Scientist: How does a small protein grip a surface where oily aromatic rings lie among polar side chains and exposed backbone? That is the problem posed by this site on a flavin reductase family protein from a Bacillota bacterium.

The target sequence is: MLRALDHPYAYAQLVADRLKKGIMVVSVDQNGKPNVMAASWGFFGYQWSRPVYIVPVQPPRYTHGLIAQSGEFVISVQPESMDDDMLFSGACSGRDVDKFQARGLTPVAMPIPGFKTPGISGALLHLACRVIHTAGAKPLSPHTFFFGEIVGAYADALP

The starting minibinder, 94 residues long, is: GSPSITVVDVSDYIEFDYEDLKSDDDPDFQFFFKGDYIILFASSGKALQIKIEDLQELKDEFAEENGLSDPTFLDVMEDIFLKFSDELDEEADS

Folding the sequences together gives this model.
Amino acid sequence: MLRALDHPYAYAQLVADRLKKGIMVVSVDQNGKPNVMAASWGFFGYQWSRPVYIVPVQPPRYTHGLIAQSGEFVISVQPESMDDDMLFSGACSGRDVDKFQARGLTPVAMPIPGFKTPGISGALLHLACRVIHTAGAKPLSPHTFFFGEIVGAYADALP
Amino acid sequence: GSPSITVVDVSDYIEFDYEDLKSDDDPDFQFFFKGDYIILFASSGKALQIKIEDLQELKDEFAEENGLSDPTFLDVMEDIFLKFSDELDEEADS
């Protein structure tokens, strides 16, 4: 069962360490079908008096359209045993491949009313995010930066 | 080890326009985790670079200084922000 963290930063060093190699970003289509991508950069922090996770996504990526449409994403910080699943998620497009099915990943619902995007069962922890702002970074980067308010933070495989 | 806090420019740590971080209301402190550091800042574009590994010692120092048993993470961040407010506001000299 998911256990709510005392605050989103309870395992901040763990998130920062895992992000160096990549973490899993979960999104959903309009029917609730999940997709996952890998992200090796992002910003875990505190903006506008609230916890915020900023995820950069290039506009041609399948995930970009999913987050833009749903206004949600989940950061699932995987254990080392799932690092190959993370790498797979970054190596192909969810437009072409059902990544949850291909890797045997099990979605886990976030216990937040009205929140549709799952995390990945067996991740160390999950950050459930609602998009509150977007920004570009041209000419430095082609990415859209989705600023997600962390509306719930949960331990899964952590004690 | 003794905690170390270094003044840096927030623009060295972000790829998006700093204007996207600004608030229309009274400035609040902001931060994000980057690598082994917290980058803690306000509206001026100046920031404090704080090692994540030093956070427990900084919390312990804050608790001792104020007679607290269990200060929150945000209490500690606010304390650091206020202690370095002059360094964070390069326009304070005008």

Colleague: Every structure and binding effect here is a computational prediction, not a laboratory measurement. At the start, the binder's second strand forms backbone hydrogen bonds from F31 and F33 to target Y46 and F44. Nearby, binder F16 nestles against target F43, I54, F145 and F147.

Scientist: The first trial changes F to W at position 32, in that strand. What happens?

Colleague: The edit is predicted to diminish binding. Binder F32 touches target F43, while tryptophan also reaches F44, G45, Q47, V52 and I54. Elsewhere, a backbone hydrogen bond from binder F31 to target Q47 disappears. The larger ring may fit awkwardly, though the contacts don't establish why.

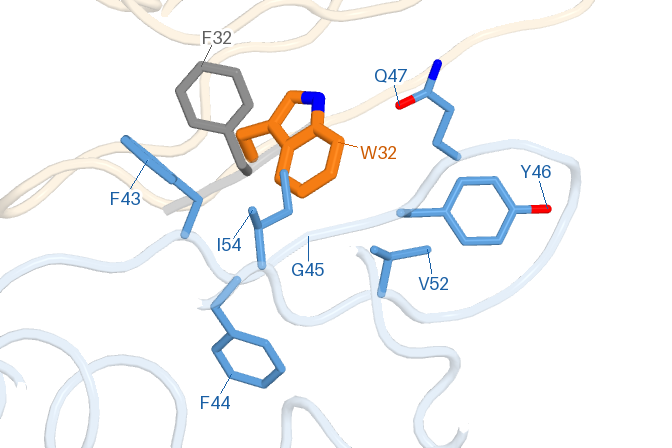
F to W at position 32 near target F43, V52 and I54, with the old side chain gray, the new one orange and target residues blue. Here and below, any dashes link polar atoms that lie close in one sampled model; the discussion ignores those that don't recur across predictions.

Scientist: What about Q to H at position 30, K to L at 34 and F to Y at 41, all in strands, with L to F at helical position 74?

Colleague: Predicted binding diminishes, so the starting design remains the current lead. Binder H30 and Y41 gain hydrogen bonds to target Q47, L34 meets target F43, and F74 reaches target Y9. However, binder D20 loses its hydrogen bond to target H133. No single edit can be blamed.

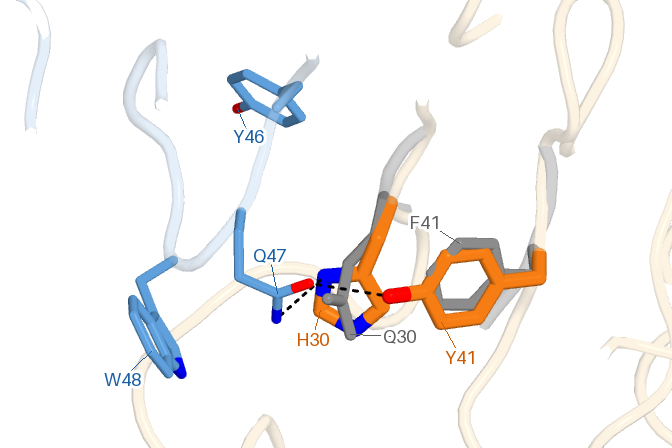
Q to H at position 30 and F to Y at 41, beside target Y46, Q47 and W48.

Scientist: And the loop edits E to Y at position 15, F to M at 16 and S to V at 23, plus F to Y at 31?

Colleague: They are predicted to diminish binding sharply, and the variant cannot be placed reliably. Binder F16 and F31 both lie against aromatic target residues, so disturbing them together is a plausible cause.

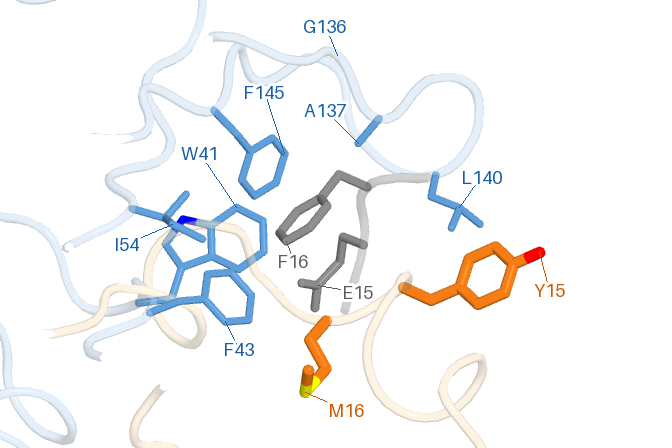
F to M at position 16 and E to Y at 15, laid onto the earlier design's pose near target W41, F43 and F145.

Scientist: What does Q to L at position 30 do alone?

Colleague: It greatly diminishes predicted binding, leaving no dependable model of the complex. Binder Q30 rests against target Q47. Leucine cannot form side-chain hydrogen bonds, which may make it a poorer neighbour for that polar amide.

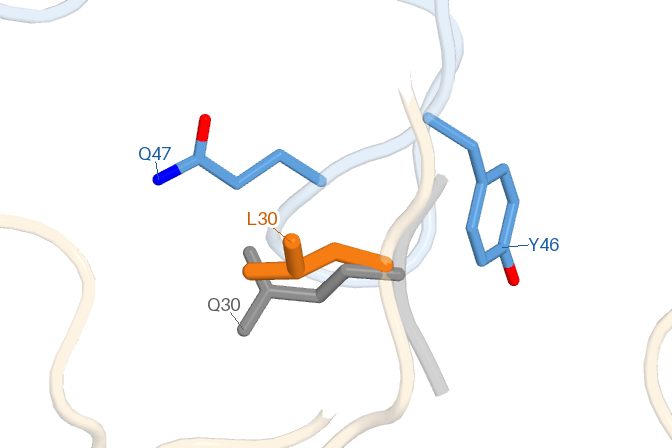
Q to L at position 30, beside target Y46 and Q47.

Scientist: Suppose we combine L to M at position 21 and G to K at 35, in loops, with F to I at 31 and F to T at helical position 73?

Colleague: Binding is predicted to diminish steeply, and the binder's placement becomes uncertain. Binder F31 and F73 both touch target Y9, so removing both rings may leave that tyrosine poorly covered.

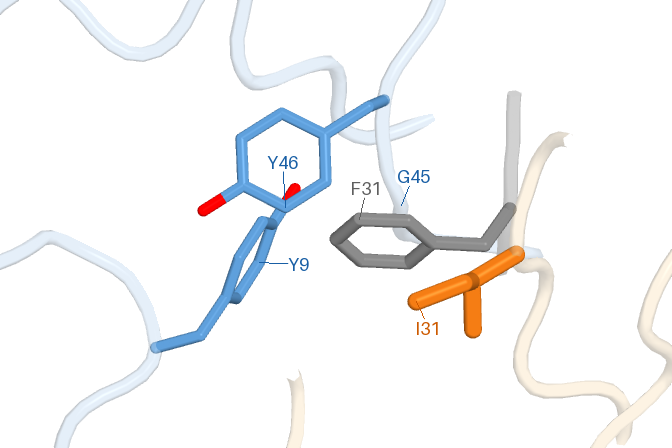
F to I at position 31, near target Y9, G45 and Y46.

Scientist: How about E to W at position 15, L to I at 21 and F to W at 29, all in loops, with F to S at 32?

Colleague: Again predicted binding is greatly diminished, with no trustworthy arrangement to inspect. Small, polar serine probably cannot replace the ring of binder F32 against target F43, but the other edits could contribute.

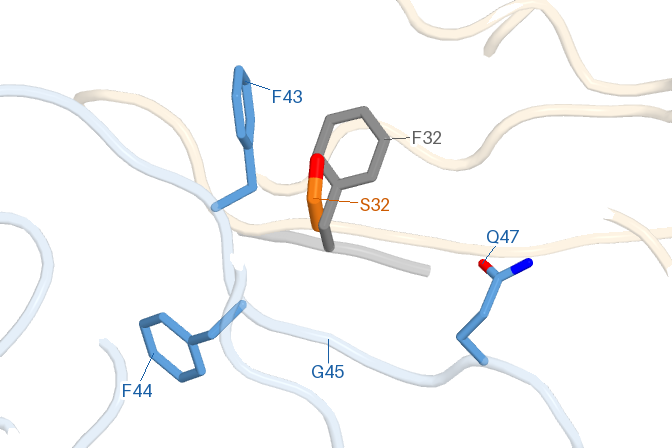
F to S at position 32, near target F43, F44, G45 and Q47.

Scientist: And E to W at position 15 by itself?

Colleague: That is predicted to diminish binding. Binder E15 touches target W41, and tryptophan adds A137, L140, S141 and F145. Meanwhile, binder D20 loses target H133 and A135. The bulky ring may shift the loop, offsetting what it gains.

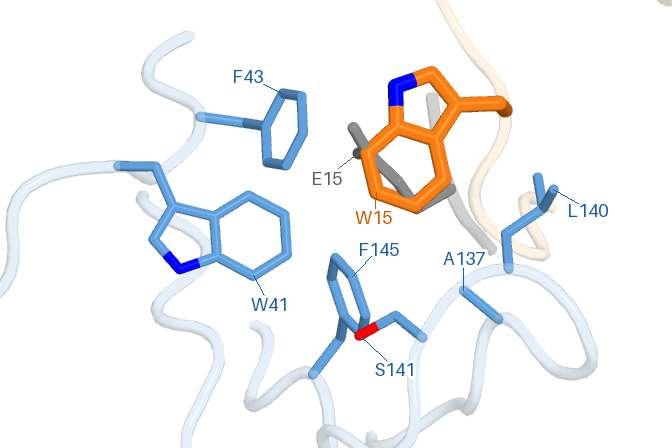
E to W at position 15, near target W41, A137, L140 and F145.

Scientist: What comes of F to Y at positions 29 and 33, F to T at 41, and I to S at 52 in the first helix?

Colleague: Predicted binding is essentially unchanged, and the current lead stays. Binder Y29 still meets target Y46. Binder Y33 loses target Y9 but keeps A12 and the backbone bond to F44. Binder S52 hydrogen bonds to target Q13, while T41 makes no lasting contact. Gains and losses may cancel.

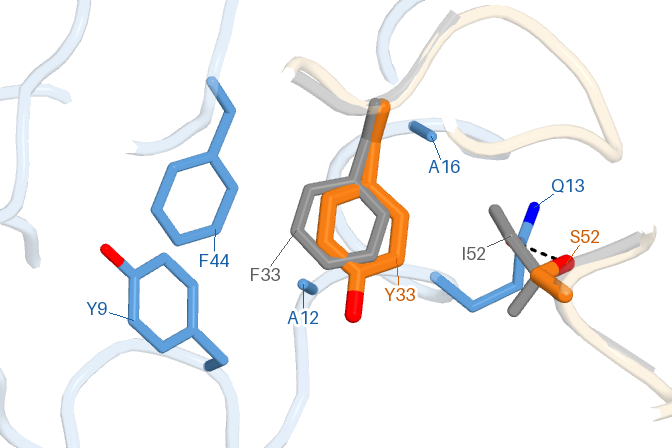
F to Y at position 33 and I to S at 52, near target Y9, A12, Q13 and F44.

Scientist: What about L to V at position 74, in the second helix?

Colleague: This edit is predicted to boost binding, and the variant becomes the current lead. Both side chains touch target Y46, but shorter valine may let the binder settle differently. Binder L21 gains a backbone hydrogen bond to target Q47 as F31 loses its own. Binder D20 also loses target H133, so that loss alone need not be costly.

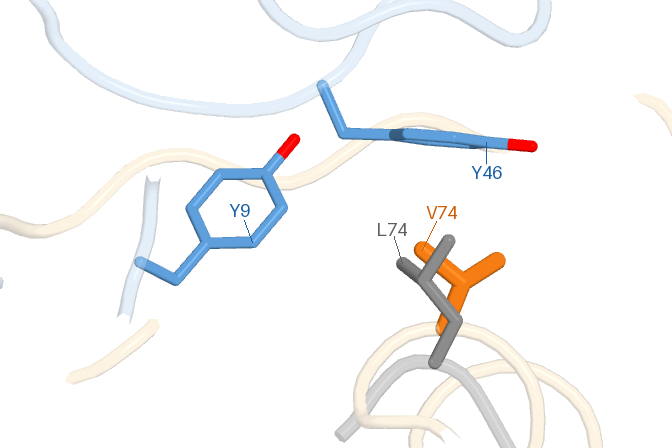
L to V at position 74, beside target Y9 and Y46.

Scientist: On that background, what of K to H at position 22 and D to F at 36, in loops, with F to Y at 31 and F to R at 73?

Colleague: They diminish predicted binding severely, and no reliable complex emerges. Binder F31 and F73 both gain polar groups where they had met target Y9, which may be unfavorable. The loop edits could also matter.

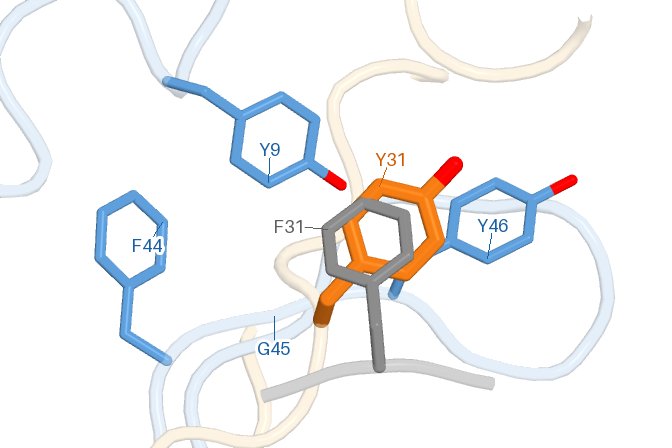
F to Y at position 31, laid onto the earlier design's pose near target Y9, G45 and Y46.

Scientist: And T to E at position 6 and Q to R at 49, in strands, L to D at loop position 68, and V to L at 74?

Colleague: The set is predicted to diminish binding. Only binder position 74 touches the target consistently, still at Y46, and binder D25 loses a hydrogen bond to target S49. The result fits a preference for valine at 74, though the new charges may contribute.

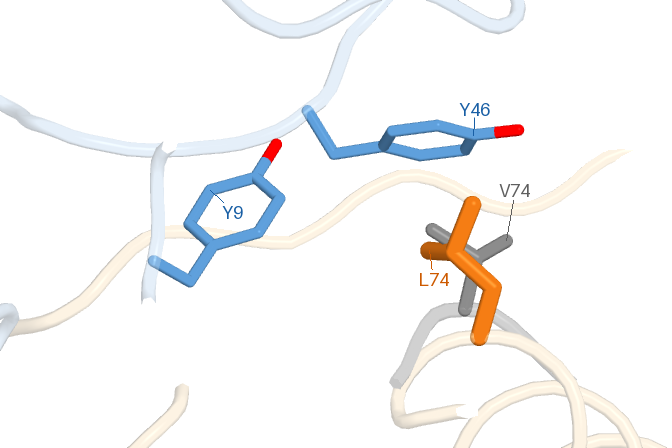
V to L at position 74, beside target Y9 and Y46.

Scientist: What follows from E to P at position 15, K to V at 34, F to L at 73, and S to K at helical position 85?

Colleague: Together they boost predicted binding and carry forward into the current lead. Binder position 15 trades target W41 for F145 while keeping F43, and proline may stiffen the loop. Binder L73 still covers target Y9, while V34 and K85 make no persistent contact. The credit belongs to the group.

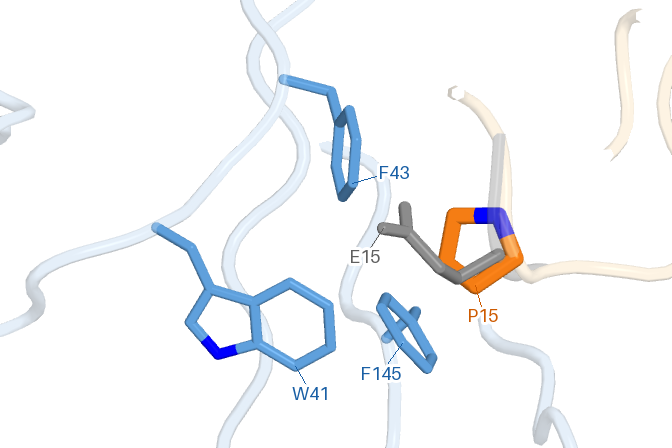
E to P at position 15, near target W41, F43 and F145.

Scientist: How about I to L at position 14, L to Y at 21, Q to L at 30 and F to M at 32?

Colleague: Binding is predicted to diminish. Binder L14 and L30 keep their target neighbours, F43 and Q47, and Y21 adds target W48, H133 and A135. But binder F32 in the current lead reaches target G45 and V52, which methionine misses. A flexible chain may fill that space less well than a flat ring.

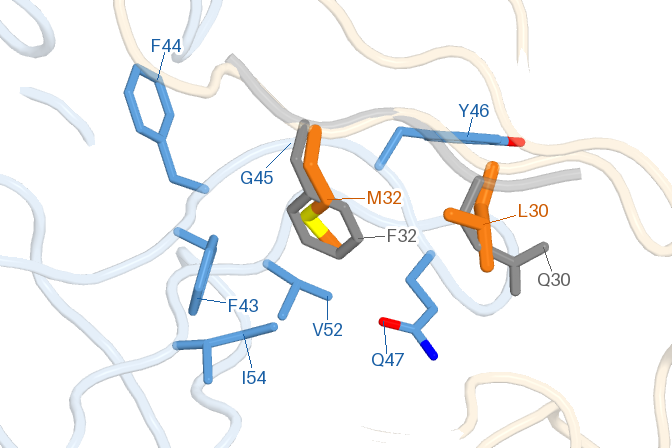
F to M at position 32 and Q to L at 30, near target F43, Q47, V52 and I54.

Scientist: And F to V at position 29, Q to H at 30, F to K at 32 and I to S at 52?

Colleague: Predicted binding is heavily diminished. Binder H30 and K32 hydrogen bond to target Q47, and S52 to target Q13. Yet binder V29 only grazes target Y46, and K32 loses target F44, G45, V52 and I54. Placing a charge beside that oily patch is probably costly.

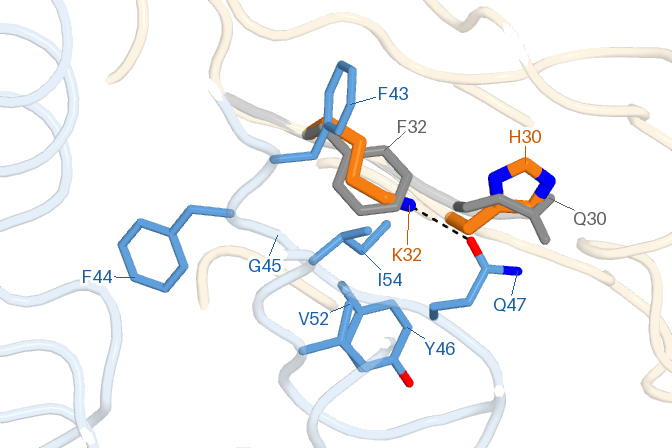
F to K at position 32 and Q to H at 30, near target F43, Q47, V52 and I54.

Scientist: What about the loop edits P to V at position 15, F to Y at 16, L to H at 21 and F to L at 29?

Colleague: These are predicted to diminish binding greatly. Binder V15 loses its grip, H21 leaves target F147, and L29 keeps target Y46. Binder Y16 touches target A135 and F147 but gives up F43, I54 and F145. Its hydroxyl may be unwelcome in that nonpolar pocket.

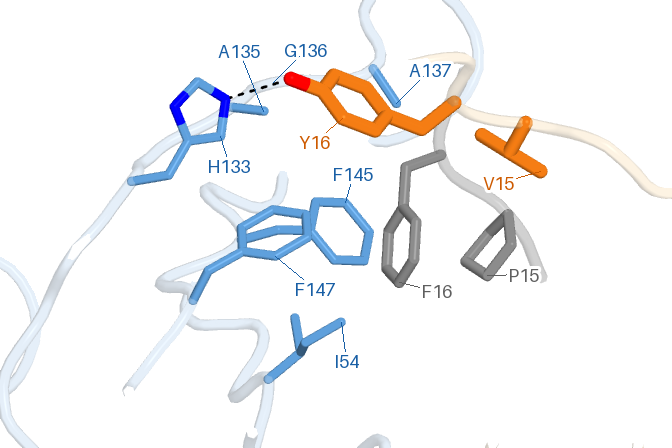
F to Y at position 16 and P to V at 15, near target I54, A135, F145 and F147.

Scientist: And F to I at position 16, Q to N at 30, I to V at 52, and F to Y at helical position 81?

Colleague: The combination is predicted to boost binding and becomes the current lead. Binder I16 loses target F43 but keeps I54, F145 and F147, suggesting that a branched hydrocarbon suffices. Binder N30 and V52 stay against target Q47 and Q13, Y81 has no regular contact, and D20 regains target H133 and A135. No edit is isolated.

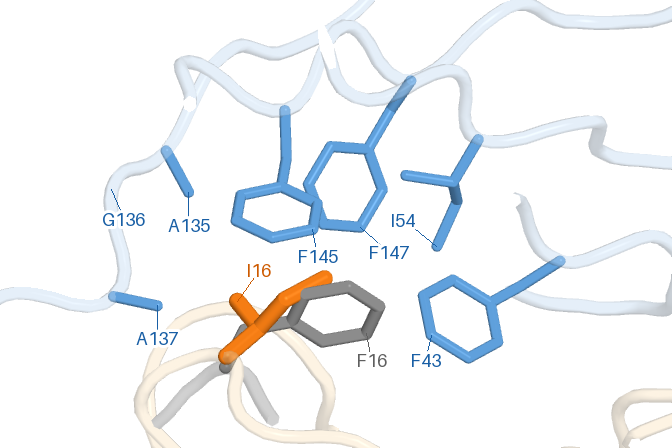
F to I at position 16, near target I54, F145 and F147.

Scientist: What does F to G at position 33 do?

Colleague: It diminishes predicted binding dramatically. The backbone bond to target F44 survives, but the side-chain contact with target A12 vanishes. Glycine probably leaves a gap and loosens the binder's strand.

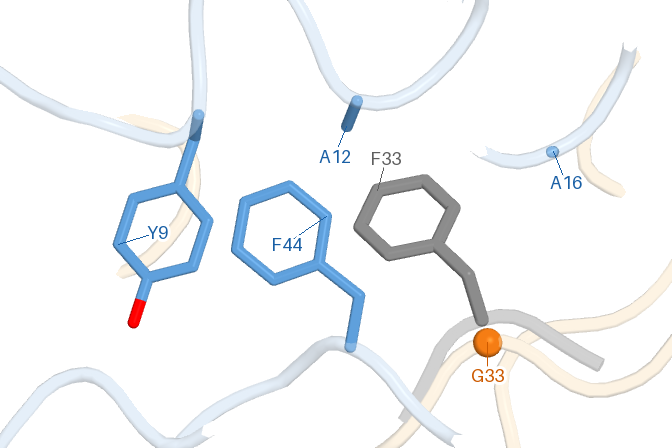
F to G at position 33, near target Y9, A12, A16 and F44.

Scientist: Which design is best overall?

Colleague: The one carrying P15, I16, N30, V34, V52, L73, V74, Y81 and K85, which is predicted to bind far better than the start.

Its sequence is: GSPSITVVDVSDYIPIDYEDLKSDDDPDFNFFFVGDYIILFASSGKALQIKVEDLQELKDEFAEENGLSDPTLVDVMEDIYLKFKDELDEEADS

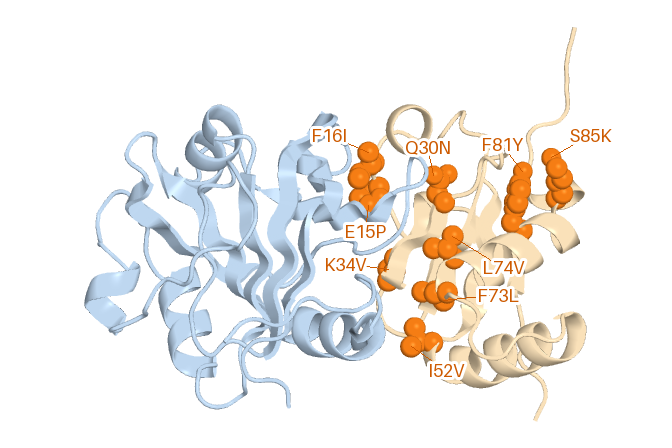
The whole final complex, with the target pale blue, the binder pale orange and side chains that differ from the start as orange spheres.

Scientist: So what does this target want from a binder?

Colleague: The predictions favor a strand bonded to the backbone of target F44 and Y46, with phenylalanines at binder positions 31, 32 and 33. These cover target Y9, the patch around F43 and V52, and A12, respectively. They also favor a nonpolar side chain at binder position 16 against target I54, F145 and F147, an amide at 30 beside target Q47, and valine at 74 against target Y46. With less certainty, they support proline at binder position 15, a ring at 29 and leucine at 73.

They disfavor tryptophan at binder position 15 or 32, leucine at 30, glycine at 33 and, probably, polar or charged side chains at 32. Extra contacts and hydrogen bonds do not reliably boost predicted binding, so the fit of each side chain appears to matter more than its reach.